The target is a predicted HD superfamily hydrolase from Euryarchaeota.

Target sequence: MKVNPKFPWEREVIEFVRTEMSEVSPSHDFEHVKRVVGLCEFIRRKEGGDPEILRAAAWLHDIGRPAEERSGEDHAEVSAEIAEDLLPRVGFPSDKLGEVTHAIRAHRFSTGPEPQTLEAKILQDADNLDALGAMGIARCFCAVGERGTSLESGVEHFHEKLLRLPELMHTETARRLAEERRRRMVLFLEWLEKEWRMRS

Starting minibinder: MSDEDFEADRAELRALKQDFEAALERARRDTGSDESRRESRREVLRAFRRYRALLRLMIIRYGDSDIAAELRALERIMS

The two are predicted to dock like this:
Amino acid sequence: MKVNPKFPWEREVIEFVRTEMSEVSPSHDFEHVKRVVGLCEFIRRKEGGDPEILRAAAWLHDIGRPAEERSGEDHAEVSAEIAEDLLPRVGFPSDKLGEVTHAIRAHRFSTGPEPQTLEAKILQDADNLDALGAMGIARCFCAVGERGTSLESGVEHFHEKLLRLPELMHTETARRLAEERRRRMVLFLEWLEKEWRMRS
Amino acid sequence: MSDEDFEADRAELRALKQDFEAALERARRDTGSDESRRESRREVLRAFRRYRALLRLMIIRYGDSDIAAELRALERIMS
Repeated sequence: MKVNPKFPWEREVIEFVRTEMSEVSPSHDFEHVKRVVGLCEFIRRKEGGDPEILRAAAWLHDIGRPAEERSGEDHAEVSAEIAEDLLPRVGFPSDKLGEVTHAIRAHRFSTGPEPQTLEAKILQDADNLDALGAMGIARCFCAVGERGTSLESGVEHFHEKLLRLPELMHTETARRLAEERRRRMVLFLEWLEKEWRMRS
Repeated sequence: MSDEDFEADRAELRALKQDFEAALERARRDTGSDESRRESRREVLRAFRRYRALLRLMIIRYGDSDIAAELRALERIMS
């Protein structure tokens, strides 16, 4: 998928993110970021929100992942720090910067602050949507391989978190898409369990 | 992008390099509690990221080979 820049500052931000994330694990790479930008735009067209705030937050929401992999720092906090430094340098509107950094900090569903703006809600929804459906299945087991854990641990993650996400969406648009994606995951798990028990 | 833009970015880059080197020195001299040493490390990482971010942006803007070499040298220090 190709995501074209819409704002003057955006080309430099896209290239910055592409180069900074060239070495991260496949489950949280630049392709994930591009999908989240696309999902954010899809949701925004139906729900509203400021596209400039949302796109800046979406492009930068995972930029702290390399630091997290190296040092164990919270990638949402590092991403917000990087965004706060970078965006003024590329001409991003200073009066919108706080809403960008809030959305980045709030994007972590499990550990972040409660999203207070429509843009933060859309970003969290979009990020969670990329963990669902066929894409979510693929990403989950990529992460299992990256961590050196078991296939069983991947299945446990479906039940502990992923299958619960549709009811936790902030927007109606995201909830409907998440329910559709969840149905695909449930079907996959039914097939996997049969094969696991050698019954089909 | 003009020579004036490049030289302005170079001046800021020198300041960020100085900030990073100062943070490293403070961390080396920190003989305090575990909490104090963790904060000193966080300061180094913040300064490192600001310095690296401008280097990266300048590579994108100018394509300068000396800036690219400086970034590689910085990453070796922090590896």

All structures and outcomes described here were computed with a structural model and remain unverified by measurement.

## Candidate 1: L57N

The verdict on the binder's L57N variant was greatly impaired predicted binding. L57, in the binder's second helix, had packed against target E12, R89 and V90, whereas the asparagine variant could not be placed reliably. A shorter, polar side chain probably suited this nonpolar contact poorly.

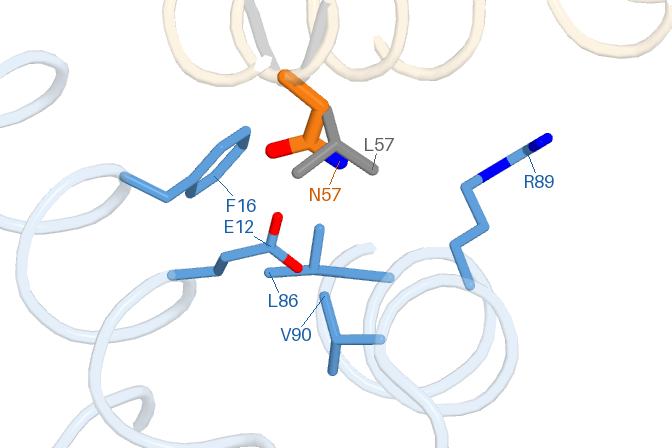
L57N, overlaid on the earlier design's pose, with the old side chain gray, the new one orange, and target E12, F16, L86, R89 and V90 blue. In every panel, a dashed line is a polar contact in that particular model; the text follows the consensus of the predictions, so the two can differ.

## Candidate 2: L57H and R61F

With L57H and R61F, the modelled interaction suffered severely, and no dependable pose emerged. Binder R61 had packed against target E12, formed a salt bridge with it and hydrogen-bonded to the backbone of target R89. Phenylalanine could supply neither polar bond, and histidine put a polar ring in leucine's place. Either replacement could have been responsible.

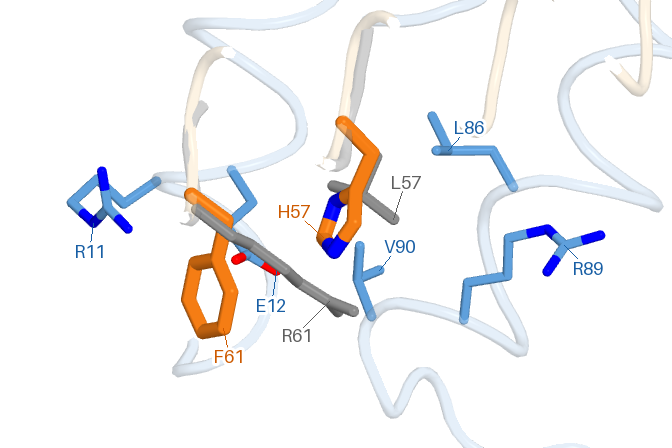
L57H and R61F, overlaid on the earlier design's pose, near target R11, E12, L86, R89 and V90.

## Candidate 3: R41L and I60N

For R41L with I60N, the predicted call was far worse. Binder R41 had only grazed target S71, while I60 had rested against target E15 and F16. The variant's position was uncertain, but losing a hydrophobic partner for the F16 ring seemed the likelier cause.

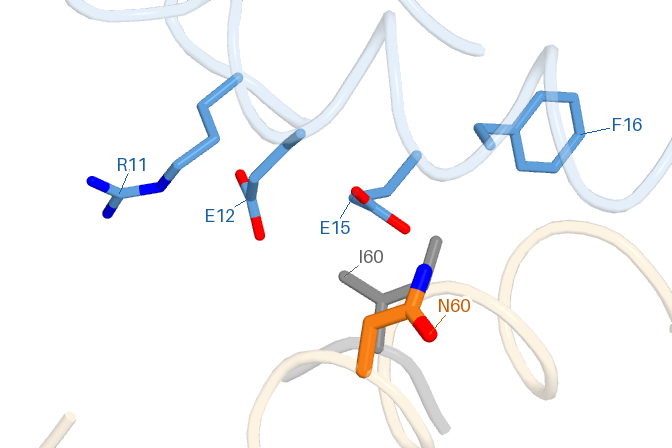
I60N beside target R11, E12, E15 and F16.

## Candidate 4: R52Q and R56W

According to the model, R52Q with R56W likely diminished binding. Both binder arginines had formed salt bridges with target E20. Q52 hardly reached it, while W56 hydrogen-bonded to it and kept the packing against target F16 and T19. Binder R50 gained packing on target D85, but neutral contacts apparently could not replace the charge pairing.

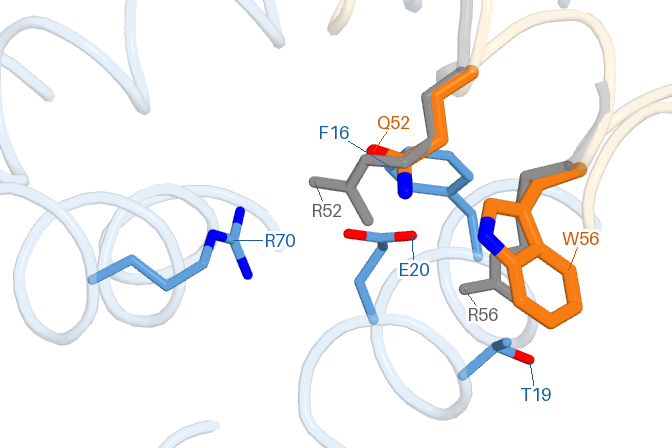
R52Q and R56W with target F16, T19, E20 and R70.

## Candidate 5: E12R and R61H

The E12R and R61H variant was judged a much poorer binder in the prediction, with no well-defined pose. The binder's own E12 had formed a salt bridge with target R89, so arginine there would set like charges together. Histidine at 61, shorter and mostly neutral, was also a doubtful partner for the target's E12. The two effects could not be separated.

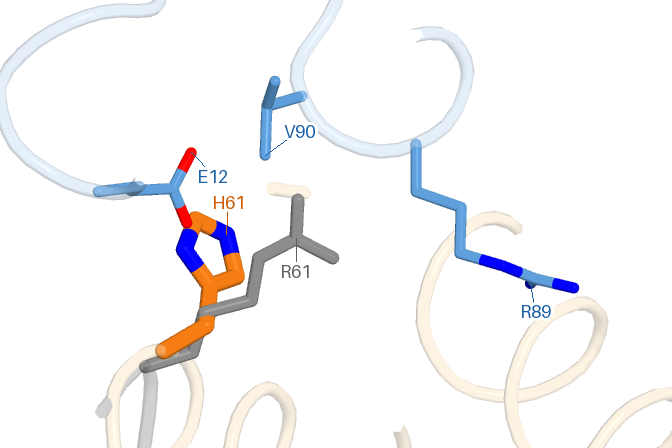
R61H near target E12, R89 and V90.

## Candidate 6: L54Q and R56E

Under L54Q and R56E, the predicted interaction deteriorated sharply. Binder L54 had packed against target R89, and R56 had paired with target E20. The model found no convincing arrangement for the variant. Repulsion between E56 and target E20 was plausible, as was weaker packing by the polar Q54.

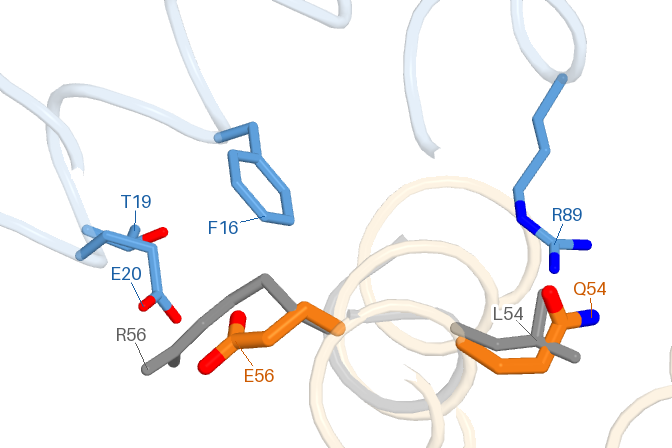
L54Q and R56E, overlaid on the earlier design's pose, with target F16, T19, E20 and R89.

## Candidate 7: M1Y

For M1Y, the predicted call was better. M1, in the loop at the binder's N-terminus, had made no lasting contact. Tyrosine hydrogen-bonded to target E12, and binder R46 gained packing against target E81. A hydrogen-bond donor beside the E12 carboxylate probably helped secure this end of the interface. This became the best design so far.

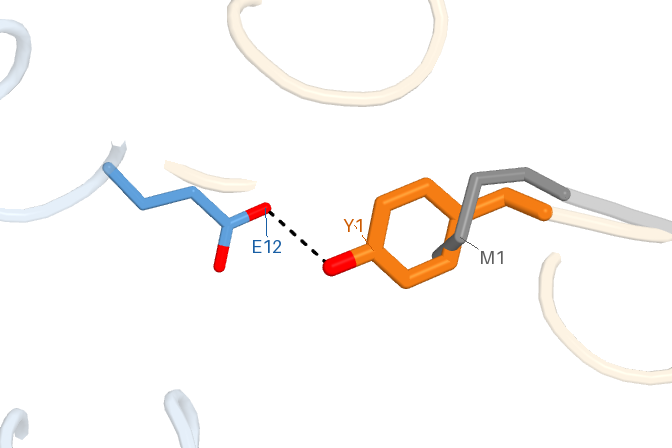
M1Y beside target E12.

## Candidate 8: L57N

By the model's account, L57N on the Y1 design likely weakened binding drastically. Leucine's packing against target E12, R89 and V90 again gave way to an unresolved pose. The added tyrosine evidently could not compensate for it.

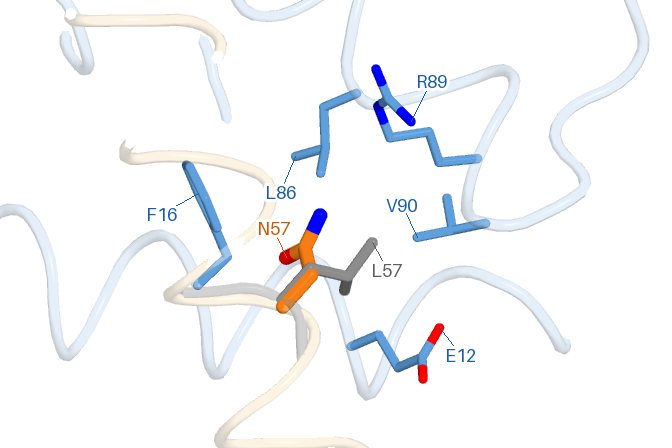
L57N, overlaid on the earlier design's pose, among target E12, F16, L86, R89 and V90.

## Candidate 9: Y1H and E12Q

The verdict on Y1H with E12Q was roughly equivalent predicted binding. Binder H1 kept the hydrogen bond to target E12, and binder Q12 exchanged the salt bridge with target R89 for a hydrogen bond. Both positions seemed to tolerate another polar partner, but neither replacement was carried forward.

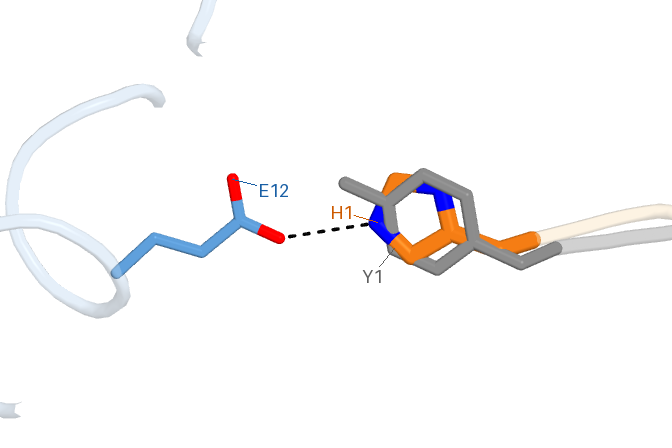
Y1H beside target E12.

## Candidate 10: R42L and A53T

With R42L and A53T, the modelled interaction benefited. In the binder's second helix, A53 had packed against target F16, and the larger threonine reached target L86 as well. Binder L57 also gained contact with L86, while R46 lost its packing on target E81. L42 brushed target E73, where arginine had made no consistent contact.

Fuller packing between F16 and L86 was a plausible explanation, although neither replacement was tested alone. Both joined Y1 in the best design so far.

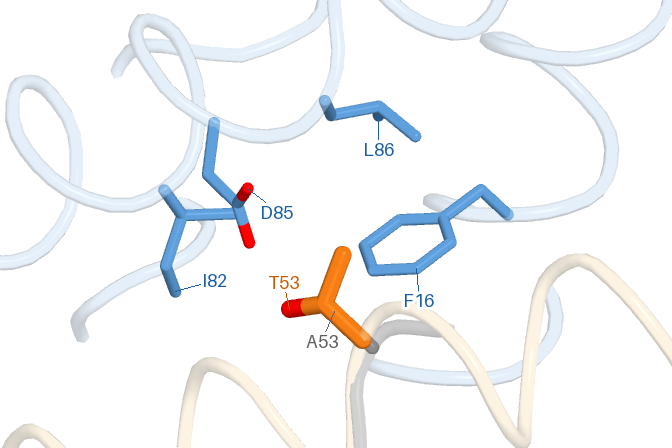
A53T with target F16, I82, D85 and L86.

## Candidate 11: R61N

For R61N, the predicted call was far worse. Asparagine hydrogen-bonded to target E12, but arginine's salt bridge and packing there were gone, along with its bond to the backbone of target R89. New packing of binder R56 on target E20 did not make up the loss. This single replacement suggested that position 61 needed arginine's reach and charge.

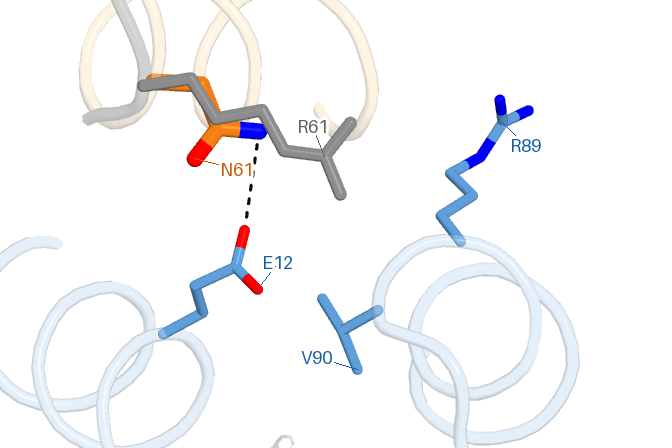
R61N near target E12, R89 and V90.

## Candidate 12: R28A and L45H

The model indicated that R28A with L45H likely had little effect on binding. Binder position 28 stayed out of steady contact. L45 had skimmed target S71 and E73, whereas H45 packed against target R70 and S71. Binder L42 and F48 also gained packing, on target E73 and R70 respectively. These extra contacts brought no evident advantage, and the replacements were not kept.

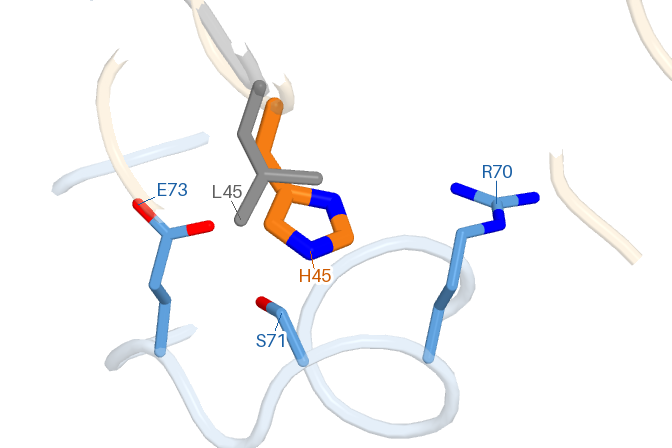
L45H with target R70, S71 and E73.

## Candidate 13: R46K

The R46K variant was judged about as good a binder in the prediction. Binder R46 had begun with a salt bridge to target E81 but by now made only slight contact, as did lysine. Keeping the charge at a loosely engaged position apparently changed little, and arginine stayed.

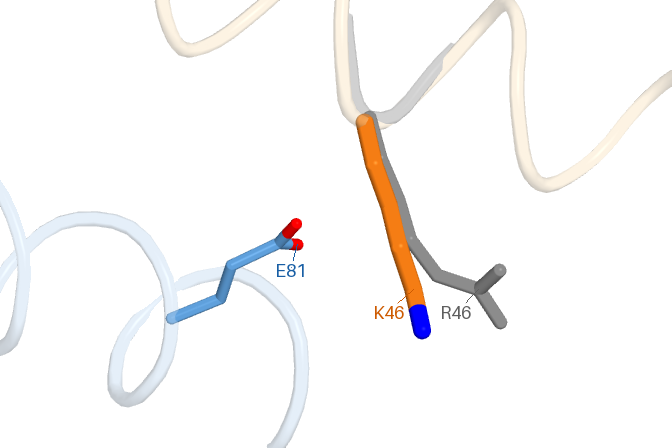
R46K near target E81.

## Candidate 14: Y1H and R50V

With Y1H and R50V, the predicted interaction suffered. Binder H1 preserved the hydrogen bond to target E12, and V50 packed against target D85, which arginine had scarcely met. Since Y1H had been tolerated alongside E12Q, suspicion fell on R50V, which may have removed a helpful positive charge near the aspartate. It was not tested alone.

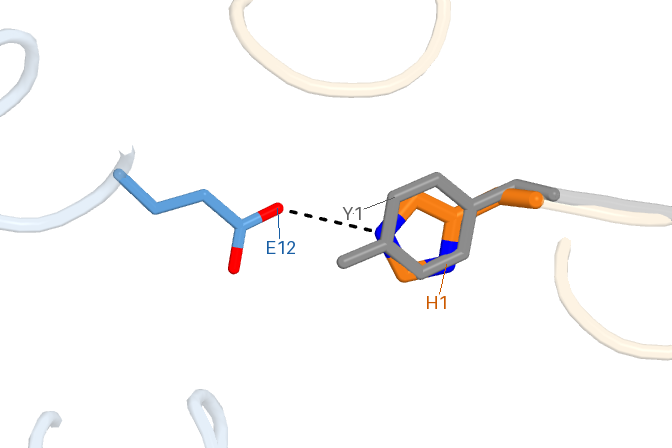
Y1H next to target E12.

## Candidate 15: L16N and L45V

For L16N with L45V, the predicted call was worse. Binder position 16 only grazed target R89 before and after, and V45 lost leucine's faint contact with target S71 while keeping that with E73. Such small differences did not explain the result. Asparagine and valine both favor helices less than leucine does, so the cost may have lain within the binder.

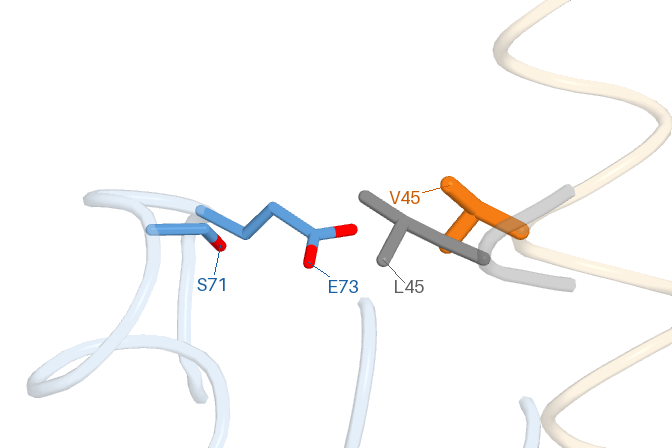
L45V near target S71 and E73.

## The best design and the target's preferences

The best design overall was candidate 10, carrying M1Y, R42L and A53T. It had a confidently modelled interface and far better predicted binding than the starting design.

Final sequence: YSDEDFEADRAELRALKQDFEAALERARRDTGSDESRRESRLEVLRAFRRYRTLLRLMIIRYGDSDIAAELRALERIMS

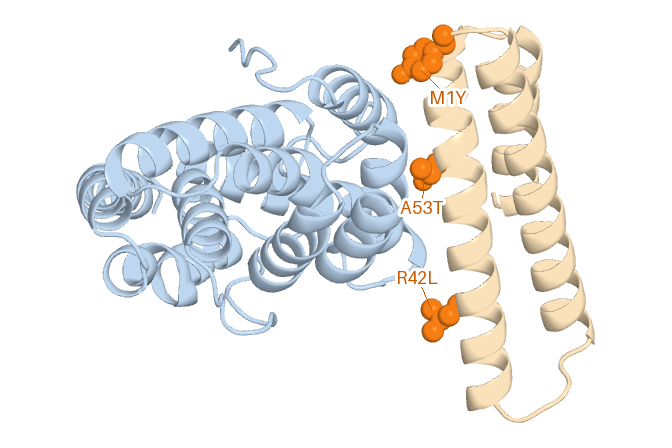
The final complex, with the target pale blue, the binder pale orange and the side chains that differ from the start as orange spheres.

The predictions favored a binder whose second helix laid nonpolar surface against target F16, L86, V90 and the aliphatic part of R89. Leucine at binder position 57 had the clearest support, flanked by L54, I60 and a compact residue at 53, where threonine reached both F16 and L86.

Around this patch, the favored designs met the target's glutamates with arginines: R61 at E12, R52 and R56 at E20, and the untested R49 at E73 and E81. A hydrogen-bond donor at binder position 1 was also favored, and position 12 accepted glutamate or glutamine opposite target R89.

The predictions argued against asparagine at binder position 57 or 61. From paired replacements, they also cautioned against polar residues at 54 and 60, loss of the positive charges facing target E20 and D85, and like charges set across the interface.